The target is elongation factor Tu from Capnocytophaga.

Target sequence: MRINANLFLYKEGRKTPFSNGYRPLFSINGKNYSGEIHLKDRNYLSPGEKSIVKIVFFHDYLELQVGEILYFSEDTRIILGEIEVLEID

Starting minibinder, 66 residues: MSLLDRLKSVRTDEDAAEFGNALLEEGTLEEVVEAAEYVRKNAEKYPPGQLRIVRIYLEAAFRQRQ

Structure prediction before any mutation:
């Protein structure tokens, strides 16, 4: 399942930038699902930055809505950032 | 059904997500270690895509304990 999203990496989230292929866990309806983040016109996204990204979830179908805010983490405890769903393919 | 039993039965993306979320929510350190060792020894028994997903959940489960 593929979406376009506006991603915000919190300033206090990661200590380092991430690059294409970053696969954090997204909290969706109380469960965690991994999605692979693909950056557009850049190689890295640094803490505190926002970018429109493509996200490819490994799961074939997720119940998502345009405008929905999802939080992502690497350990399900420390929230590293958020996305707003812009488009669902 | 135990976490290890769920892991042995993973074949689809849904199976992998069900195992992974159960591991994150209920897994003890001993169960996480046991699951990681089982995957290491039995990787060839899994479809490649589902193996990749299972490993993502195992990594997250270890990070919860650090």
């Amino acid at each position: 399942m593929r979406i376009n999203a506006n991603l915000f990496l919190y300033k206090e989230g990661r200590k380092t930038p991430f690059s294409n292929g970053y696969r954090p866990l997204f909290s969706i309806n109380g469960k965690n699902y991994s999605g692979e983040i693909h950056l557009k016109d850049r190689n890295y996204l640094s803490p505190g930055e926002k970018s429109i990204v493509k996200i490819v979830f490994f799961h074939d179908y997720l119940e998502l809505q345009v405008g929905e805010i999802l939080y992502f983490s690497e350990d399900t405890r420390i929230i590293l950032g958020e996305i707003e769903v812009l488009e669902i393919d | 059904m135990s976490l290890l039993d769920r892991l042995k039965s993973v074949r689809t993306d849904e199976d992998a997500a069900e195992f992974g979320n159960a591991l994150l929510e209920e897994g003890t350190l001993e169960e996480v270690v046991e699951a990681a060792e089982y995957v290491r020894k039995n990787a060839e028994k899994y479809p490649p895509g589902q193996l990749r997903i299972v490993r993502i959940y195992l990594e997250a489960a270890f990070r919860q304990r650090q």

All structures and outcomes here come from computational prediction of the complex, with nothing measured in a laboratory.

## Variant 1

The bottom line on Glu14Asp+Leu24Gly+Glu25Asn+Gln64Ile is much poorer predicted binding. The starting design remains the template, the best design so far and the basis for the next variant.

In the template, binder Leu24 rests on target Thr76, binder Glu25 forms a salt bridge with target Lys31, and binder Glu14 grazes target His59. Binder Gln64 hydrogen-bonds with the target's Asp75–Arg77 loop. The variant cannot be placed reliably on the target. Losing a charge, a hydrophobic side chain and a hydrogen-bonding amide could each contribute.

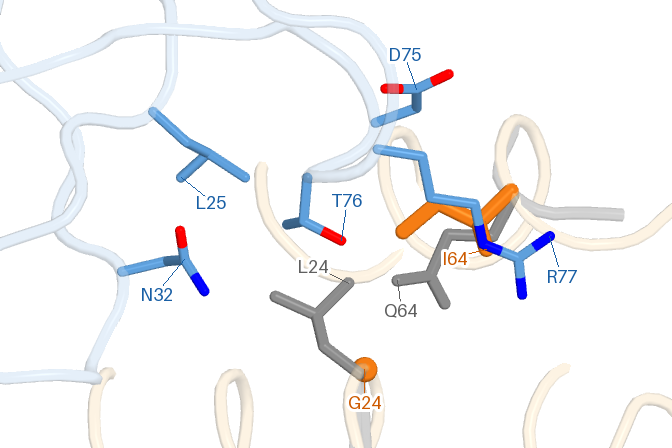
Gln64Ile and Leu24Gly overlaid on the template's pose, with old side chains in gray, new ones in orange, and target Leu25, Asn32 and Asp75–Arg77 in blue. The close-ups each come from a single predicted structure, whose polar contacts are dashed; the discussion ignores those that don't recur across predictions.

## Variant 2

What Leu24Ile does to predicted binding is weaken it. Leu24, on binder helix 2, lies against target Thr76, and with isoleucine there is no dependable model of the complex. The two side chains are equal in size, but isoleucine branches next to the backbone, which may suit the helix or the contact less well.

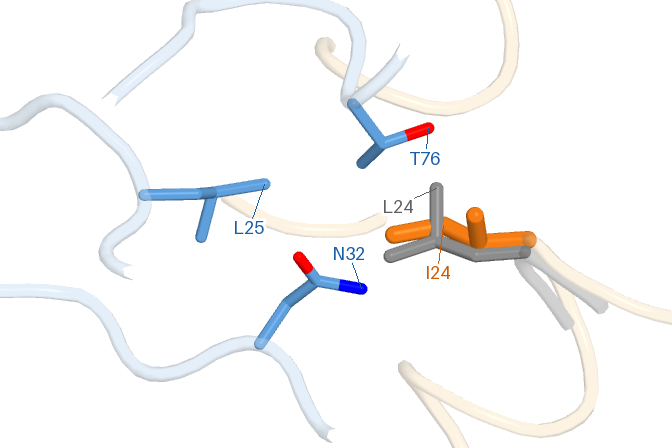
Leu24Ile beside target Leu25, Asn32 and Thr76.

## Variant 3

Asn21Glu+Glu25Gln+Ala60Glu+Gln64Arg versus the template gives a large advantage in predicted binding to the template.

Binder Asn21 normally hydrogen-bonds to the backbone of target Asn32. The variant replaces it, neutralizes the partner of target Lys31 and changes the glutamine that holds the target loop. It also puts an acid at binder position 60, near target Glu74 and Asp75, where repulsion is plausible. No trustworthy pose emerges, and these effects cannot be separated.

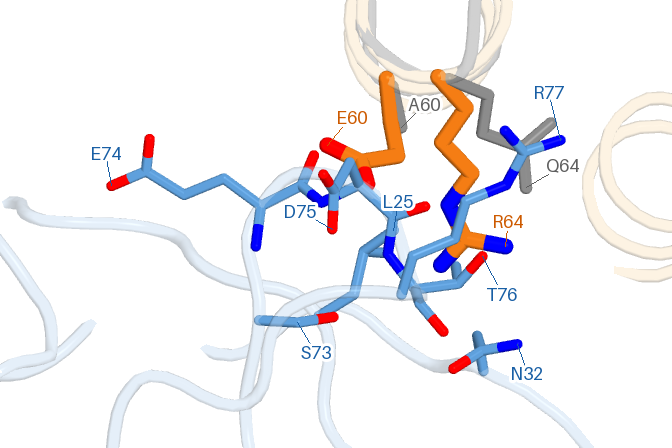
Gln64Arg and Ala60Glu overlaid on the template's pose, near target Leu25, Asn32 and Ser73–Arg77.

## Variant 4

Under Ile53Leu, the binder's predicted affinity moves sharply upward, and this variant becomes the template.

From binder helix 4, both side chains contact target Phe58. The new contacts appear around them: binder Asp13 meets target Phe58, binder Arg52 meets target Arg23, and binder Ile56 reaches target Leu25. Leucine's shape probably lets the helices settle better around the aromatic ring. A substitution can thus matter greatly while keeping the same partner.

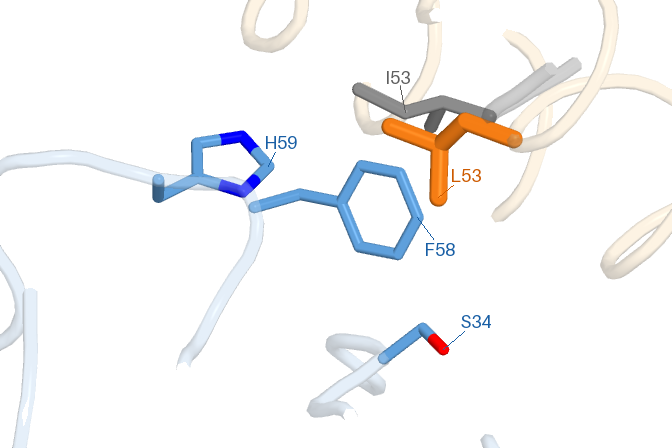
Ile53Leu with target Ser34, Phe58 and His59.

## Variant 5

Asp13Pro strengthens predicted binding to the target and is carried forward.

Binder Asp13 touches target Phe58, whereas proline lies against both that ring and target His59. Proline is often well tolerated at the start of a helix, as here in helix 2, and offers a rigid, nonpolar surface. Removing the charge may also help, since the aspartate sits near target Asp60 in the starting design.

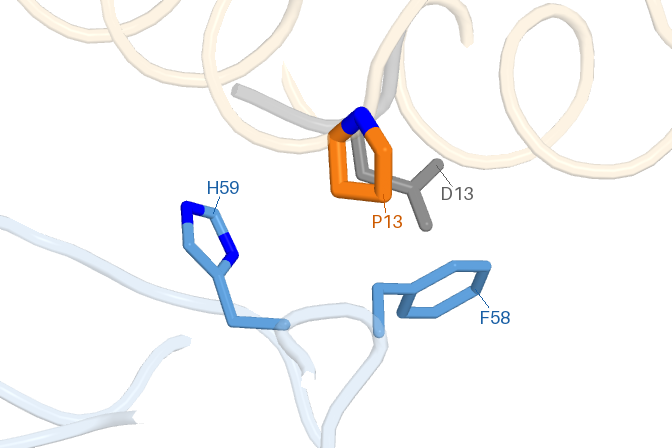
Asp13Pro with target Phe58 and His59.

## Variant 6

For Asn21Leu, the bottom line is far poorer computed binding. Binder Asn21 leans on target Lys31 and hydrogen-bonds to the backbone of target Asn32. Leucine is similar in size, but its side chain cannot make that bond, and the binder's placement becomes uncertain. This suggests that the target strand needs a polar partner here.

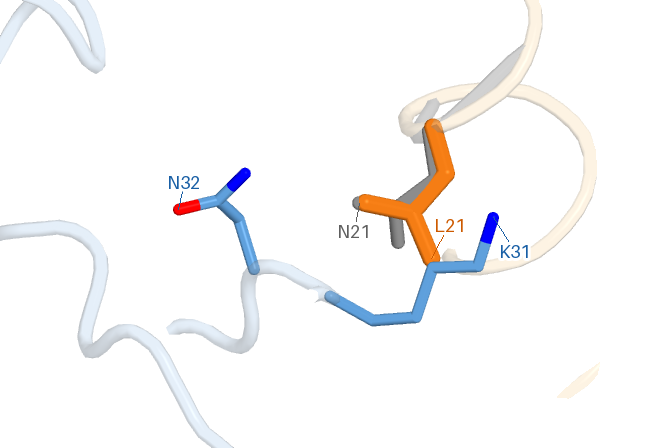
Asn21Leu overlaid on the template's pose, next to target Lys31 and Asn32.

## Variant 7

What Ala17Ser+Leu24Ile+Ile56Val+Ala60Tyr does to modelled binding is weaken it.

Binder Ser17 stays on target Tyr33 and adds a hydrogen bond to target His59, while binder Ile24 still meets target Thr76. The bulky binder Tyr60 reaches target Arg23, Pro24, Leu25 and Glu74. However, binder Val56 keeps only target Arg23, and binder Arg63 stops packing against target Glu74 and Asp75. No single substitution can be blamed, but new contacts evidently do not guarantee a gain.

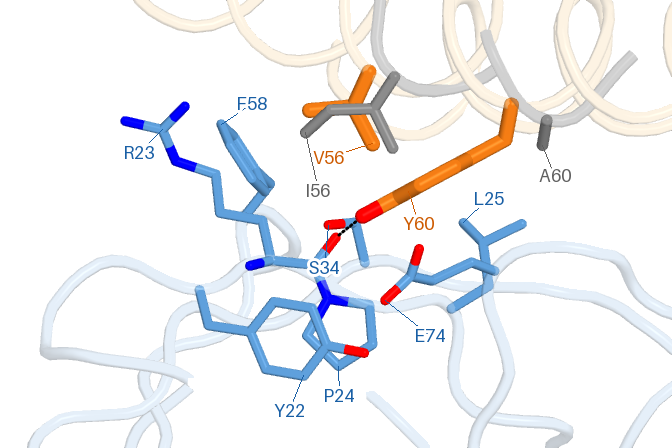
Ala60Tyr and Ile56Val among target Tyr22–Leu25, Ser34, Phe58 and Glu74.

## Variant 8

Comparing Val10Pro+Asn21Glu+Lys41Arg+Gln64Arg with the template, predicted binding strongly favors the template.

Binder Val10 and Lys41 have no consistent contact with the target. Suspicion therefore falls on replacing binder Asn21 and Gln64, both hydrogen-bonded to target backbone, although a new proline could also disturb the fold. The variant has no reliable pose to settle the matter.

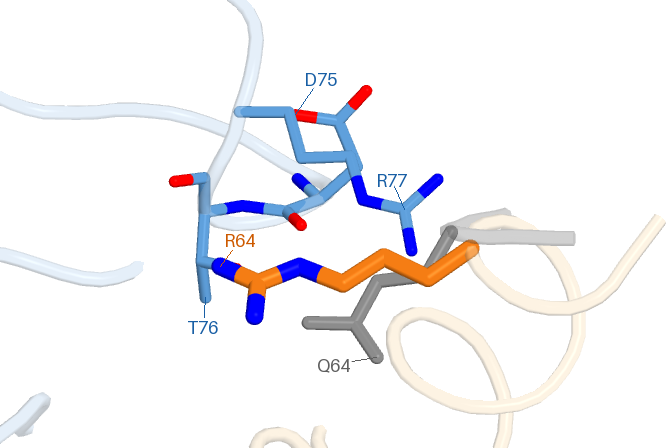
Gln64Arg overlaid on the template's pose, by target Asp75, Thr76 and Arg77.

## Variant 9

Under Arg6Gln+Ser9Asn+Gly49Glu+Ile56Val, expected affinity moves upward, and all four substitutions enter the template.

Binder positions 6 and 9, on helix 1, make no lasting target contact before or after. Binder Glu49 lies against target Phe58, which glycine hardly reaches. Binder Val56 keeps target Arg23 and Leu25 but gives up target Ser34 and Phe58. The added surface at position 49 may explain the gain, though no variant tests it alone.

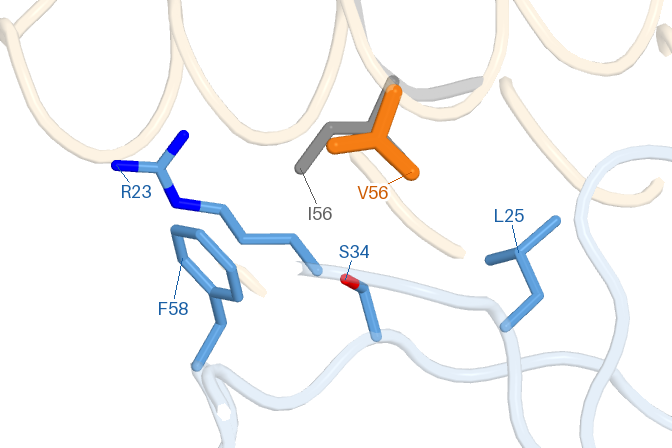
Ile56Val with target Arg23, Leu25, Ser34 and Phe58.

## Variant 10

Gln64Arg weakens predicted binding to the target. Binder Gln64, near the end of helix 4, hydrogen-bonds to target Thr76, to the backbone of target Asp75 and, through its own backbone, to target Arg77. It also nestles against the latter two. Arginine retains only the bond to target Thr76, probably because its longer, charged side chain fits this loop poorly.

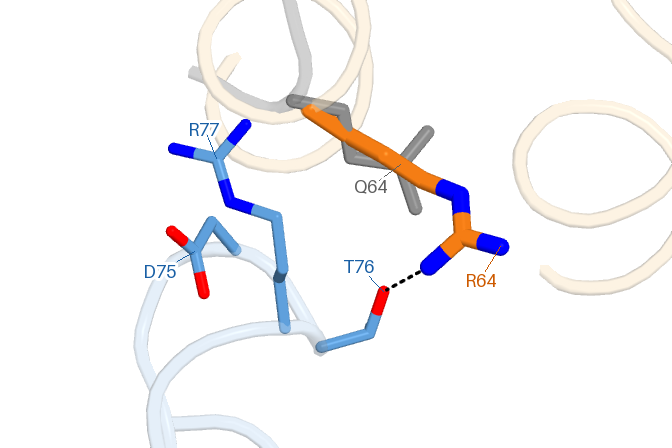
Gln64Arg with target Asp75, Thr76 and Arg77.

## Variant 11

The bottom line on Val56Thr is much poorer predicted binding. Binder Val56 contacts target Arg23 and Leu25, while threonine keeps only the leucine. Binder Glu14 also loses its packing against target His59. Threonine has nearly valine's shape, with a hydroxyl replacing a methyl, so the likely lesson is that this patch prefers a nonpolar partner.

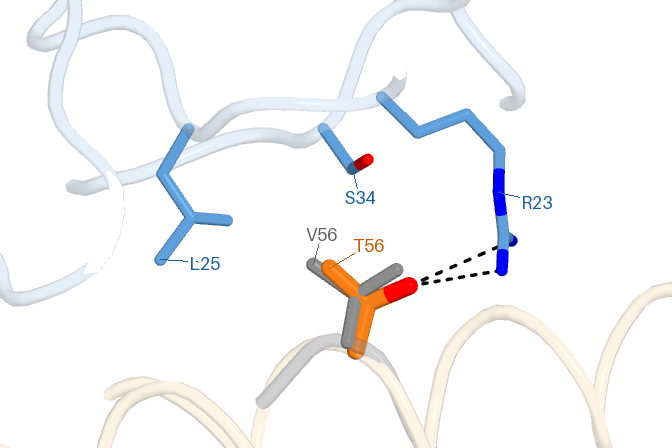
Val56Thr with target Arg23, Leu25 and Ser34.

## Variant 12

What Glu14Met+Asn21Leu+Arg52Trp+Tyr57Trp does to computed binding is weaken it severely.

In the template, binder Glu14 touches target His59 and binder Arg52 touches target Phe58. Binder Tyr57 sits against target Leu25 and Asn32, hydrogen-bonding to the latter's backbone. The tryptophans may crowd these sites, but no credible complex is available to inspect. Asn21Leu is very damaging alone, so the result says little about the other substitutions.

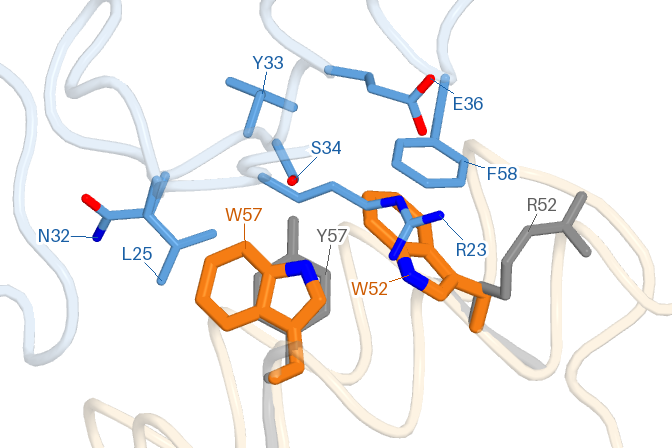
Arg52Trp and Tyr57Trp overlaid on the template's pose, with target Arg23, Leu25, Asn32–Ser34, Glu36 and Phe58.

## Variant 13

With Glu14Gln+Glu49Arg+Val56Thr+Arg63Met set against the template, the predicted binding advantage goes to the template by a wide margin.

Binder Arg49 gains a hydrogen bond to the backbone of target Phe58, and binder Thr56 makes one to target Arg23 in place of valine's packing. Binder Gln14 only brushes target His59. Binder Met63 still touches target Glu74 and Asp75 but loses the salt bridge to the former. Val56Thr could account for the drop, with the lost charge pair perhaps adding to it.

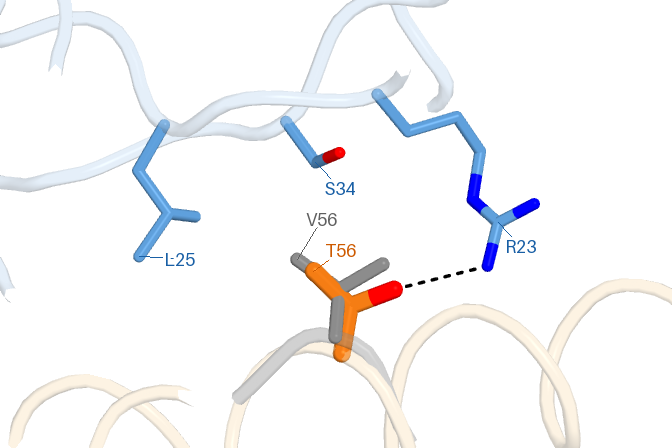
Val56Thr near target Arg23, Leu25 and Ser34.

## Variant 14

Under Glu25Met, modelled affinity moves steeply downward. Binder Glu25 pairs with the positive charge of target Lys31. Methionine instead lies against target Thr76, and binder Val56 loses contact with target Arg23. The new packing appears to be a poor exchange for the salt bridge.

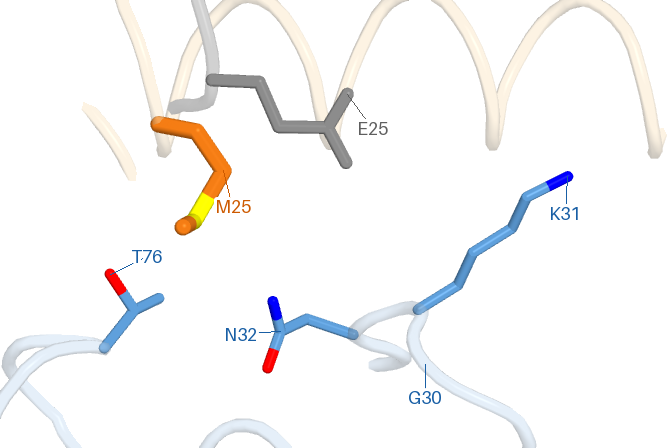
Glu25Met with target Gly30, Lys31, Asn32 and Thr76.

## Variant 15

Pro13Asn leaves predicted binding essentially unchanged, so the template keeps proline. Binder Pro13 touches target Phe58 and His59. Asparagine lets go of the histidine but stays against the phenylalanine and hydrogen-bonds to its backbone. The two ways of engaging this loop seem roughly equivalent.

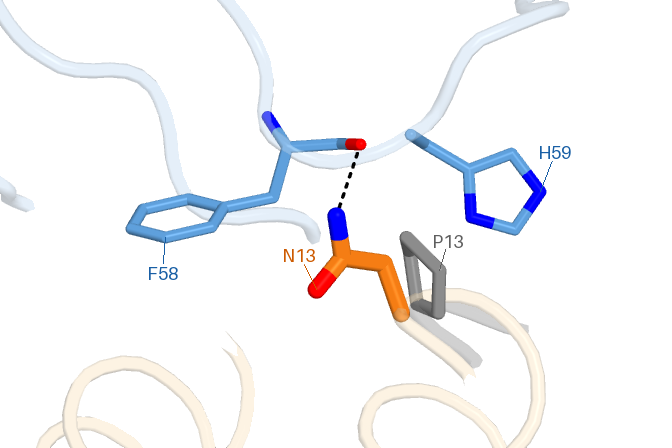
Pro13Asn with target Phe58 and His59.

## Variant 16

For Gln64Glu, the bottom line is far poorer expected binding. Of binder Gln64's contacts with the target loop, glutamate preserves only the hydrogen bond to target Thr76. Its shape is almost the same as glutamine's, but it lacks the amide's hydrogen-bond donor and brings a negative charge toward target Glu74 and Asp75. Either difference could explain the loss.

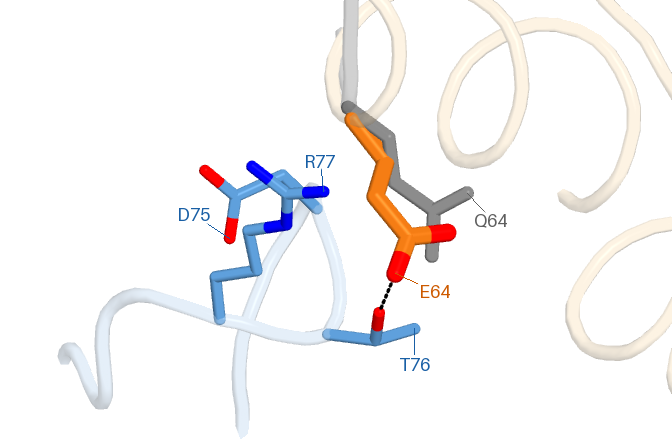
Gln64Glu with target Asp75, Thr76 and Arg77.

## Variant 17

What Thr28Ser+Glu49Gly+Ala60Ser+Gln64Arg does to predicted binding is weaken it greatly.

Binder position 28, in a loop, has no regular target partner either way. Binder Ser60 gains a hydrogen bond to the backbone of target Glu74, but binder Gly49 scarcely reaches target Phe58. Binder Arg64 loses target Asp75 and sits close to the like charge of target Arg77. The salt bridge from binder Glu25 to target Lys31 also disappears, so several losses probably combine.

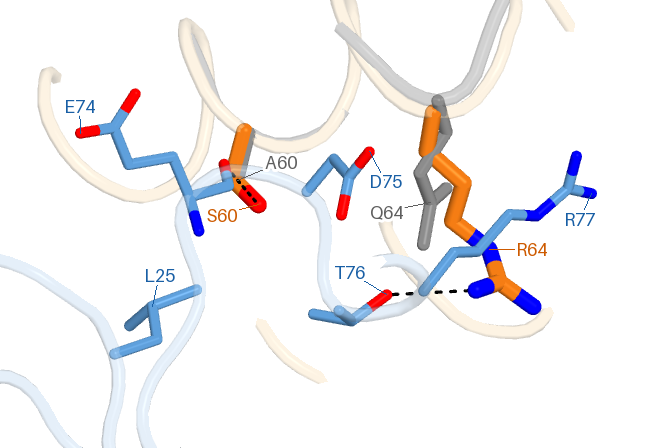
Gln64Arg and Ala60Ser with target Leu25 and Glu74–Arg77.

## Variant 18

Leu53Ala versus the template comes out heavily in the template's favor for predicted binding.

Alanine still touches target Phe58, but binder Arg52 loses that ring, binder Pro13 loses target His59, and binder Glu14 approaches the like charge of target Asp60. As with Ile53Leu, the contact changes appear at other positions, suggesting that leucine's size and shape seat this whole region.

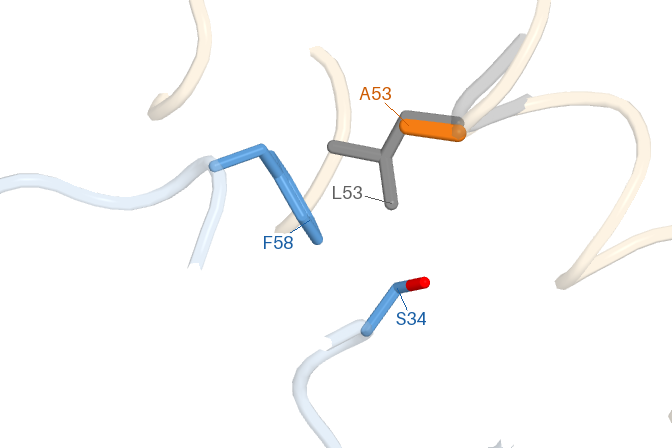
Leu53Ala with target Ser34 and Phe58.

## Variant 19

Under Glu25Phe, the binder's computed affinity moves far downward. Phenylalanine cannot reproduce binder Glu25's salt bridge to target Lys31, and the variant finds no well-defined position on the target. Together with Glu25Met, this points to a need for negative charge, though the ring's bulk may also interfere.

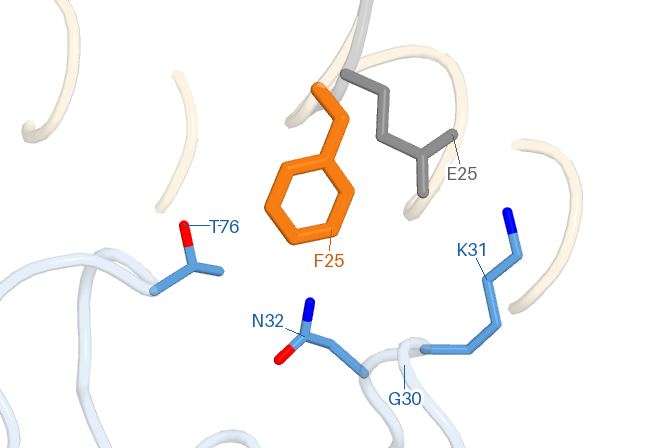
Glu25Phe overlaid on the template's pose, near target Gly30, Lys31, Asn32 and Thr76.

## The final design

The best design overall is variant 9, which carries Arg6Gln+Ser9Asn+Asp13Pro+Gly49Glu+Ile53Leu+Ile56Val relative to the start. Its predicted binding is far better than the starting design's, and its interface is modelled with confidence.

Final sequence: MSLLDQLKNVRTPEDAAEFGNALLEEGTLEEVVEAAEYVRKNAEKYPPEQLRLVRVYLEAAFRQRQ

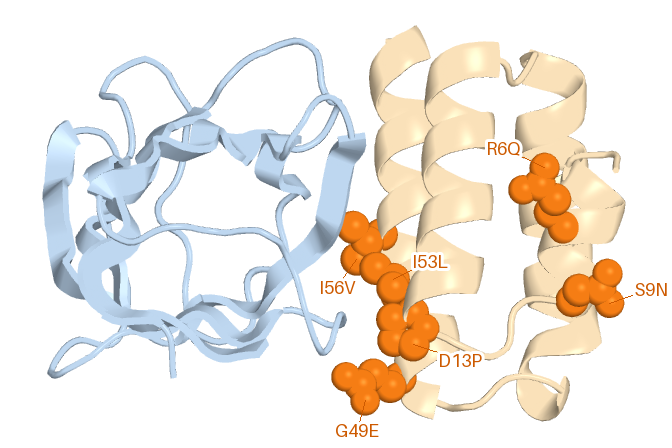
The final complex, with the target in pale blue, the binder in pale orange and the side chains that differ from the start as orange spheres.

## What this target wants

The predictions favor a binder whose helices 2 and 4 combine closely fitted nonpolar contacts with specific polar ones. Against target Phe58, they strongly prefer leucine at binder position 53 to isoleucine or alanine. Binder Pro13, Glu49 and Arg52 surround the same ring, with asparagine serving about equally well at 13. Facing target Arg23 and Leu25, binder position 56 favors a nonpolar side chain such as valine.

The favored polar contacts are binder Asn21 to the backbone of target Asn32, binder Glu25 to target Lys31, and the neutral amide of binder Gln64 to the target's Asp75–Arg77 loop. Beside target Thr76, leucine is preferred to isoleucine at binder position 24. Binder Tyr57 and Arg63 add a hydrogen bond and a salt bridge, respectively, although neither is tested alone.

On the binder, the predictions argue against hydrophobic replacements at 21 or 25, a hydroxyl at 56, a small side chain at 53, and either charge at 64.